Editing a minibinder against a bacterial PilZ domain-containing protein

Target sequence: MPKPKRIPPYPNSIGKSGSLTTIDGDYGFTIADKIVRPQTGMPEKLLCLQRIEFEDGKKELRLAYFIIGKKPKRRGKWVWGQYCTFIPPKDFKALVLEAQKRRWI

Starting binder, 77 residues: DTTSDLRFLLEMMKQLAAEAKKDASESVEQQMNQLIQMMLQVLRRGKLSEKNVKLFDQMMDYFEKFEEAIQAARRAQ

The two are predicted to dock like this:
């Protein structure tokens, strides 16, 4: 498998906050931890399984990704993508198994 | 419960893997992605017990069969 020429340092979102909009309003959360894996055959796409901690102390998992931007404004920078279409099964299994090793599940 | 939810998802993944062999449409791919997201939500709610590990392995087998069917269809285009 050919190695990527230039892959910038992986982004680190641990400790950052966000919110989810629900029927009952916005729920605040923080990103407490993560598992990252470059996608098989596409090293410019970084798969990211995040451990989310809500304000009430509940913890959940969120599957997302970063991809290196190609447009001039974002070229060479990791761009956040929350919804990962067509994740390779091997990569998904590896993320879940690592989460199991860490006792997230 | 978690086991019942995983069995339901397994059956749906079986059906989508079979459908992909007949019609590898964008709609079928999107449906599989939805099932994968649902699986993650079910797994986050409960621990992956020994019983549920077997169901997870079966689901991953069908996900792999689905991926192979999609790749075969793309090679034929």
């Amino acid at each position: 498998m050919p190695k990527p020429k230039r892959i910038p340092p992986y982004p680190n979102s641990i400790g950052k906050s966000g919110s989810l909009t629900t029927i009952d309003g916005d729920y605040g959360f923080t990103i407490a931890d993560k598992i990252v894996r470059p996608q098989t055959g596409m090293p410019e796409k970084l798969l990211c399984l995040q451990r989310i901690e809500f304000e009430d102390g509940k913890k959940e998992l969120r599957l997302a990704y970063f991809i290196i931007g190609k447009k001039p404004k974002r070229r060479g920078k990791w761009v956040w993508g929350q919804y990962c279409t067509f994740i390779p099964p091997k990569d998904f299994k590896a993320l879940v198994l690592e989460a199991q090793k860490r006792r997230w599940i | 419960d978690t086991t019942s939810d995983l069995r339901f998802l397994l059956e749906m993944m079986k059906q989508l893997a079979a459908e992909a062999k007949k019609d590898a449409s964008e709609s079928v791919e999107q449906q599989m992605n939805q099932l994968i997201q649902m699986m993650l939500q079910v797994l986050r709610r409960g621990k992956l017990s020994e019983k549920n590990v077997k169901l997870f392995d079966q689901m991953m087998d069908y996900f792999e069969k689905f991926e192979e069917a999609i790749q075969a269809a793309r090679r034929a285009q």

The site on this bacterial PilZ domain-containing protein combined strand residues (L49, K59 to L63), a loop (Y83 to P88), a helical face (P89, F92, K93, V96, Q100), and W104 and I105 at the chain's end. The binder met it mainly with its second and third helices. Structures and binding changes alike were computed, not measured, and reflect how a predictive model judged each interface. Every mutant carried edits to the binder and was compared with the working design, the best one up to that point.

Mutant 1. E to S at position 29 and L to F at position 43, both in helix 2, were predicted to weaken binding greatly. E29 had rested against target F86, and L43 had grazed target V96 and I105. The mutant could not be placed reliably, so no new contacts could explain the loss.

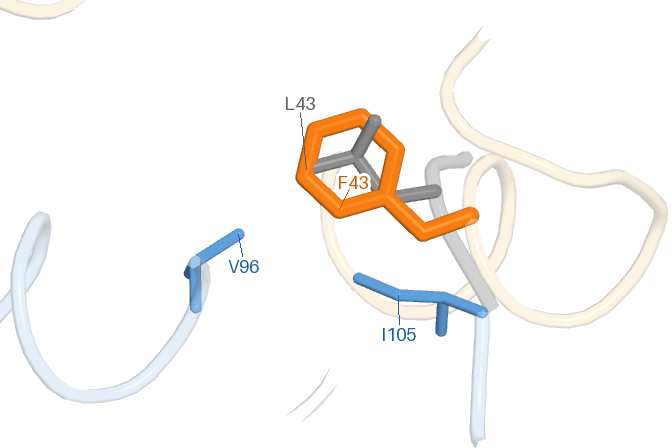
L to F at position 43 near target V96 and I105, with the old side chain gray, the new one orange and target residues blue. Dashes in these pictures mark polar contacts in a single prediction; the discussion ignores those that don't recur across predictions.

Mutant 2. M to L at position 39 (helix 2) and E to H at position 67 (helix 3) were predicted to strengthen binding. L39 kept methionine's contact with target F92. Whereas E67 had met only target P89, H67 lay against P88 and P89 and hydrogen-bonded to the T85 backbone, plausibly because its ring offered both a flat face and polar nitrogens. Binder E29 and N33 also gained hydrogen bonds to that loop. Both edits entered the working design.

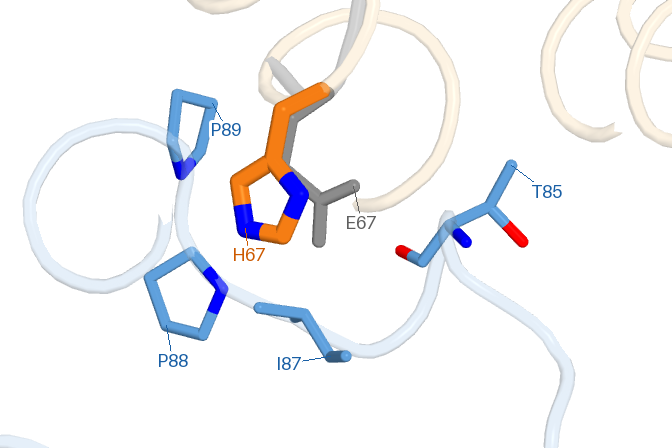
E to H at position 67 with target T85, I87, P88 and P89, the old binder overlaid on the new pose.

Mutant 3. N to Q at position 33 (helix 2) came with E to V at position 64 (helix 3), and predicted binding strengthened. Q33 leaned on target T85, giving up asparagine's hydrogen bond to the C84 backbone. V64 stayed against target P89, where a nonpolar group may have suited the proline better than a charge. Binder F63 gained target I87, although binder E29 lost its hydrogen bond to T85. Both edits were kept.

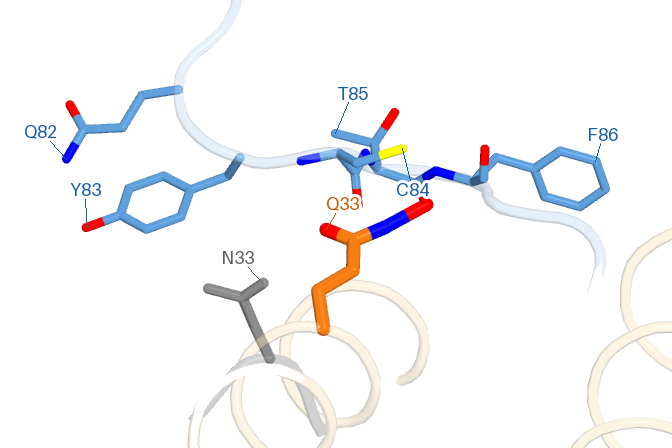
N to Q at position 33 beside the target stretch from Q82 to F86.

Mutant 4. L to H at position 43 and Q to K at position 71 (helix 3) were predicted to weaken binding sharply. L43 had sat against target I105, and Q71 had brushed target F86. No dependable pose emerged, though polar or charged groups beside these nonpolar partners were a possible cause.

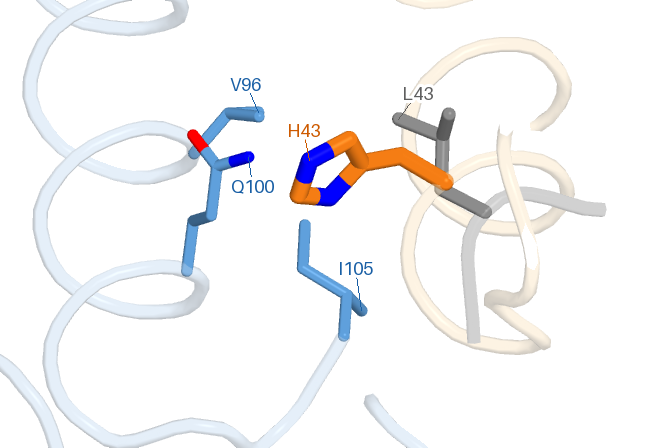
L to H at position 43, overlaid on the earlier pose, with target V96, Q100 and I105.

Mutant 5. With L to V at position 40 (helix 2) and F to H at position 63 (helix 3), predicted binding became far weaker. The shorter V40 traded target L49 for L61 while keeping F92. H63 retained target P89 and F92 but lost I87, and binder Q37 lost its hydrogen bond to the target L61 backbone. Either edit may have spoiled the fit against this hydrophobic surface.

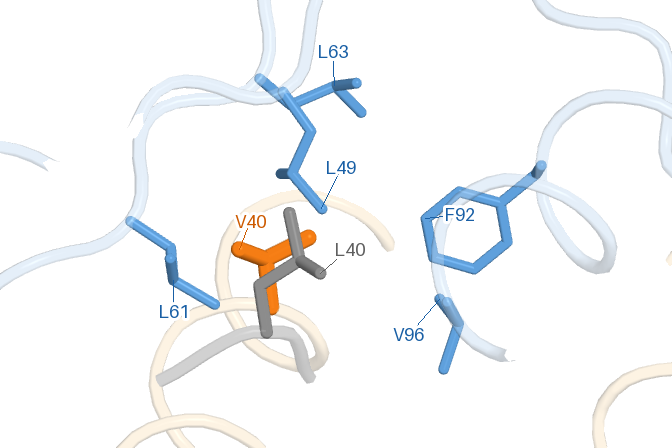
L to V at position 40 among target L49, L61, L63, F92 and V96.

Mutant 6. E to A at position 29 and D to E at position 57 (helix 3) were predicted to weaken binding. Position 29 touched the target loop only lightly before and after. D57, however, had formed a salt bridge with target K93, while E57 held no lasting contact. The same charge on a longer side chain apparently did not preserve the pairing.

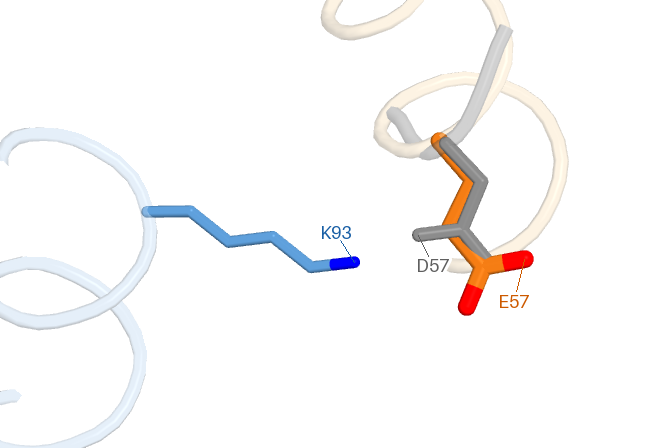
D to E at position 57 with target K93.

Mutant 7. Q to A at position 37 (helix 2) and L to F at position 48, in a binder loop, also weakened predicted binding. Alanine's methyl group could not replace the hydrogen bond from Q37 to the target L61 backbone. F48 kept target Q100 and added I105, so the lost bond seemed the likelier cause.

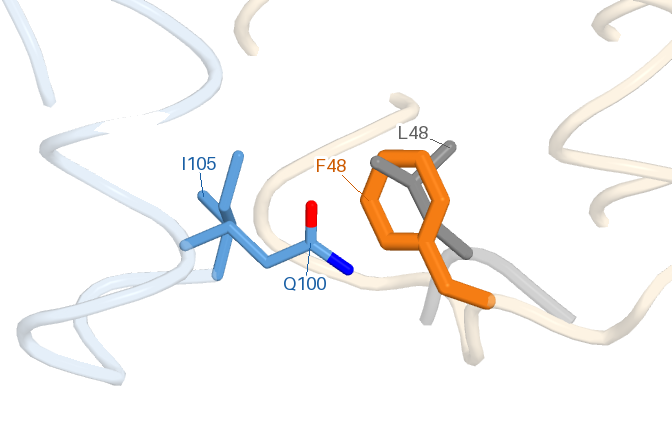
L to F at position 48 with target Q100 and I105.

Mutant 8. I to N at position 36 (helix 2) and L to V at position 48 brought a large predicted weakening. N36 still met target F92, but set a polar amide against its aromatic ring, probably a poor match. V48 only skimmed target Q100. Binder Q37 lost its backbone bond, and binder F56 lost target F92.

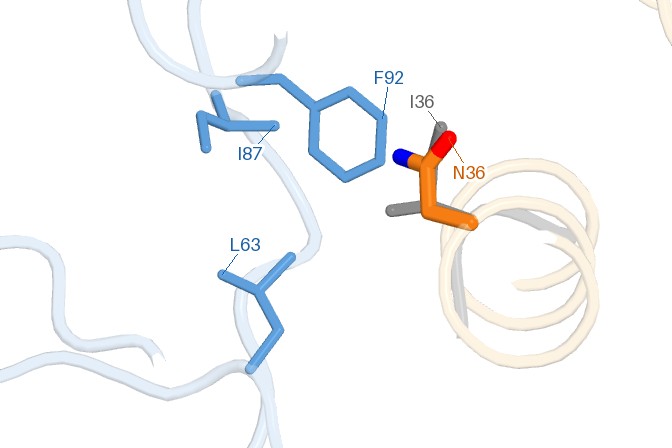
I to N at position 36 with target L63, I87 and F92.

Mutant 9. L to M at position 48 and Q to M at position 71 were predicted to strengthen binding. M48 made only glancing contact with target Q100 and I105, but M71 settled against target F86, which glutamine had merely brushed. Methionine's flexible, nonpolar chain suits aromatic rings and may have supplied the gain. Although binder F56 lost target K93, this mutant became the working design.

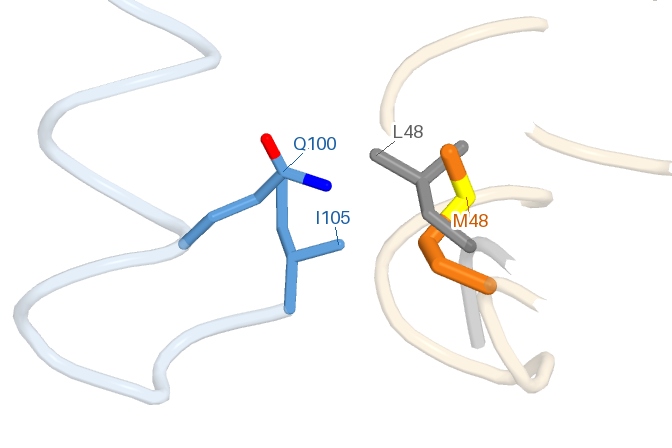
L to M at position 48 with target Q100 and I105.

Mutant 10. I to F at position 36 and L to M at position 40 were predicted to weaken binding severely. Both original residues had pressed against target F92, and L40 also against L49. The mutant had no trustworthy pose, suggesting that hydrophobicity without the matching shape was insufficient here.

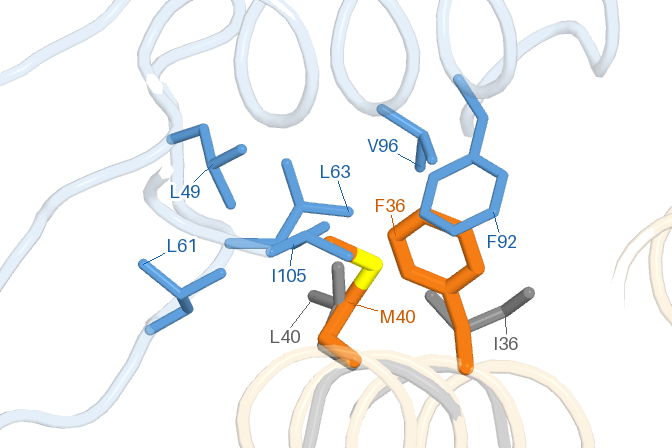
I to F at position 36 and L to M at position 40, overlaid on the earlier pose, with target residues including L49, L61, L63 and F92.

Mutant 11. D to Q at position 23 (a loop) and Q to N at position 41 (helix 2) left predicted binding essentially unchanged. Position 23 made no persistent contact either way, and position 41 exchanged a faint touch of target E60 for one of L61. Both appeared peripheral, and neither edit was kept.

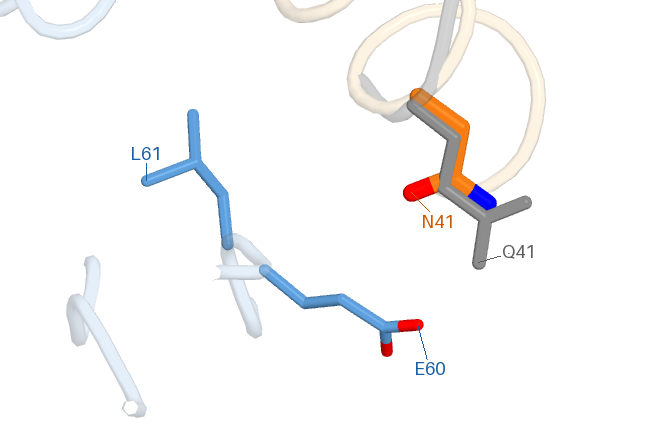
Q to N at position 41 near target E60 and L61.

Mutant 12. Q to H at position 33 and L to Y at position 43 made predicted binding much weaker. Q33 had lain along target Y83, C84 and T85, and L43 against I105. As in the earlier mutants with a ring at position 43, the binder could not be positioned with confidence.

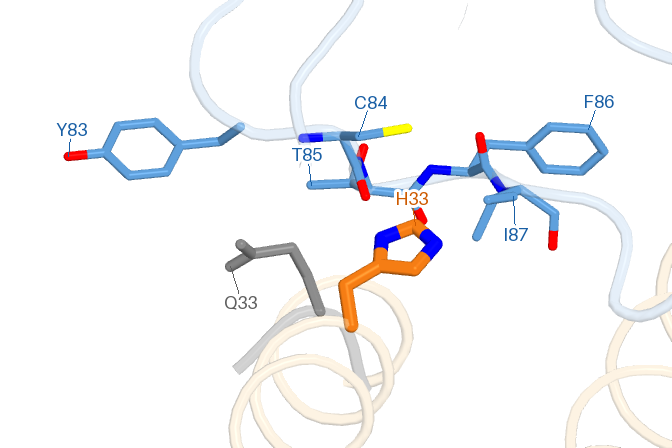
Q to H at position 33, overlaid on the earlier pose, with target Y83 to I87.

Mutant 13. Q to H at position 33, now with Q to M at position 37, was predicted to weaken binding. H33 kept all three loop contacts and hydrogen-bonded to the target C84 backbone, which pointed to Y43 as the larger problem in mutant 12. Q37 had been bonded to the backbone of both target L61 and L63, whereas M37, lacking an amide, only grazed that strand. Binder L40, R44 and F56 each lost a contact too.

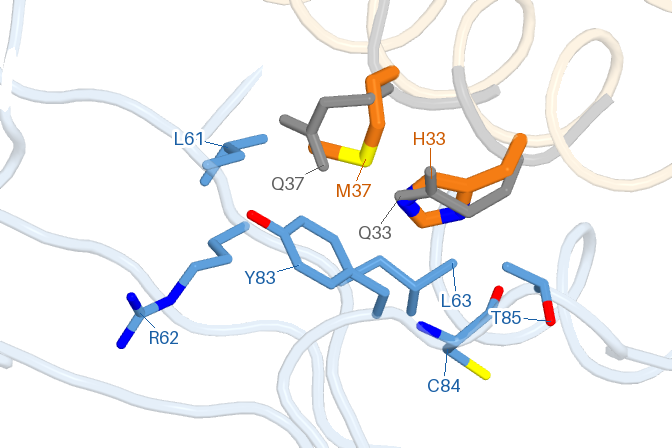
Q to H at position 33 and Q to M at position 37, with target L61 to L63 and Y83 to T85.

Mutant 14. Q to N at position 33 and M to Q at position 71 restored two starting residues, and predicted binding weakened. The shorter N33 held target T85 but no longer reached Y83 or C84. Q71 still met target F86, though with a more polar side chain. Their separate effects remained unresolved.

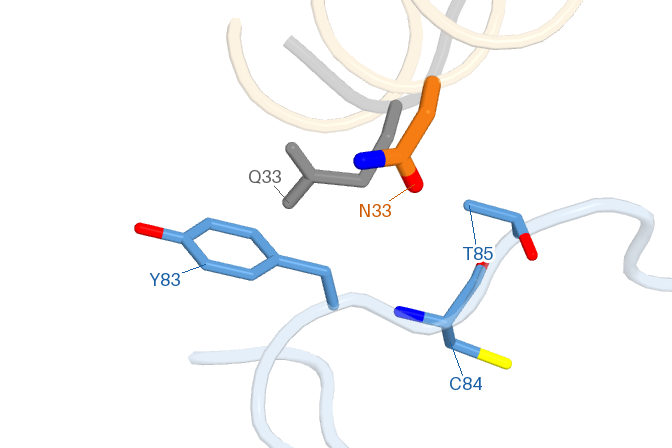
Q to N at position 33 with target Y83, C84 and T85.

Mutant 15. Q to R at position 37 and F to E at position 56 (helix 3) were predicted to weaken binding greatly. The edits replaced the amide that bonded to the target strand and the ring that covered target F92 and V96. No credible pose resulted, and a charge facing that nonpolar patch may have been costly.

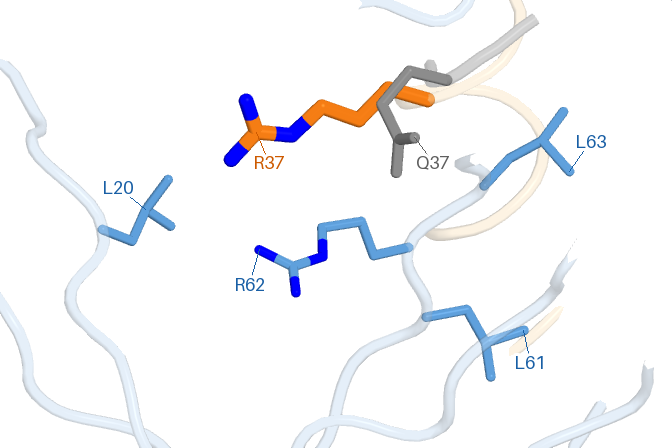
Q to R at position 37 with target L20, L61, R62 and L63.

Mutant 16. F to Y at position 63 and V to T at position 64 produced a steep weakening of predicted binding. Each added a hydroxyl. Y63 kept target P89 and F92 and swapped nonpolar contact with I87 for a hydrogen bond to its backbone, while T64 loosened from P89. Binder Q37 lost its bond to target L63. The new hydrogen bond apparently did not compensate.

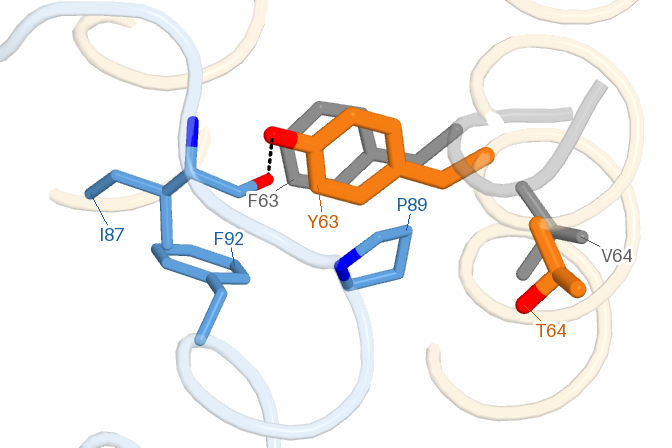
F to Y at position 63 and V to T at position 64, with target I87, P89 and F92.

Mutant 17. I to V at position 36 and L to I at position 43 were predicted to weaken binding heavily. V36 still met target F92, and I43 added target V96 to I105, although binder Q37 again lost its bond to target L63. These contacts did not readily explain so large a loss, but exact side-chain shape may have mattered.

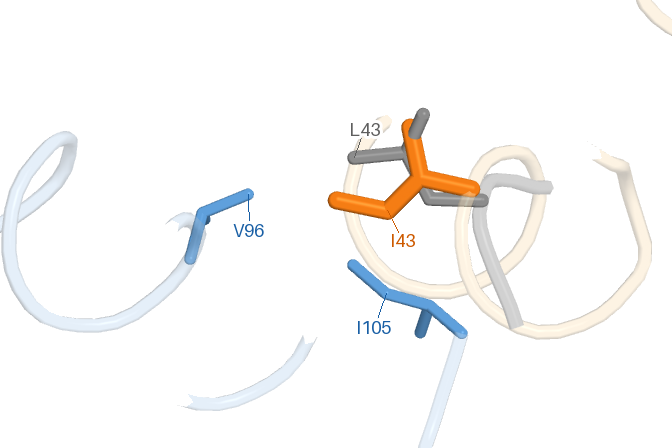
L to I at position 43 with target V96 and I105.

The best design was mutant 9, which carried Q33, L39, M48, V64, H67 and M71. It had a confidently modelled interface and was predicted to bind far more strongly than the start.

Final sequence: DTTSDLRFLLEMMKQLAAEAKKDASESVEQQMQQLIQMLLQVLRRGKMSEKNVKLFDQMMDYFVKFHEAIMAARRAQ

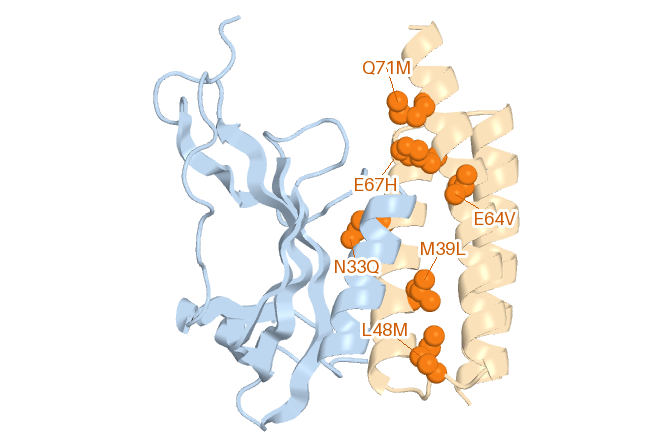
The final complex, with the target pale blue, the binder pale orange and side chains that differ from the start as orange spheres.

Because edits came in pairs, single-position preferences remained inferences. The predictions favored a closely fitted hydrophobic center, with binder I36, L39, L40, F56, M60 and F63 around target F92, and L43 against target I105. Along the target loop and P89, they favored glutamine at binder position 33, nonpolar side chains at 64 and 71, and histidine at 67. The favored polar anchors were binder Q37 on the backbone of target L61 and L63, and binder D57 with target K93. Binder R44 and R45 also engaged the target K59 backbone and E60, respectively, but were never varied. The predictions argued against rings at position 43, polar groups in the hydrophobic center, removing the amide at 37, and even conservative changes of shape at 36, 40, 43 and 63.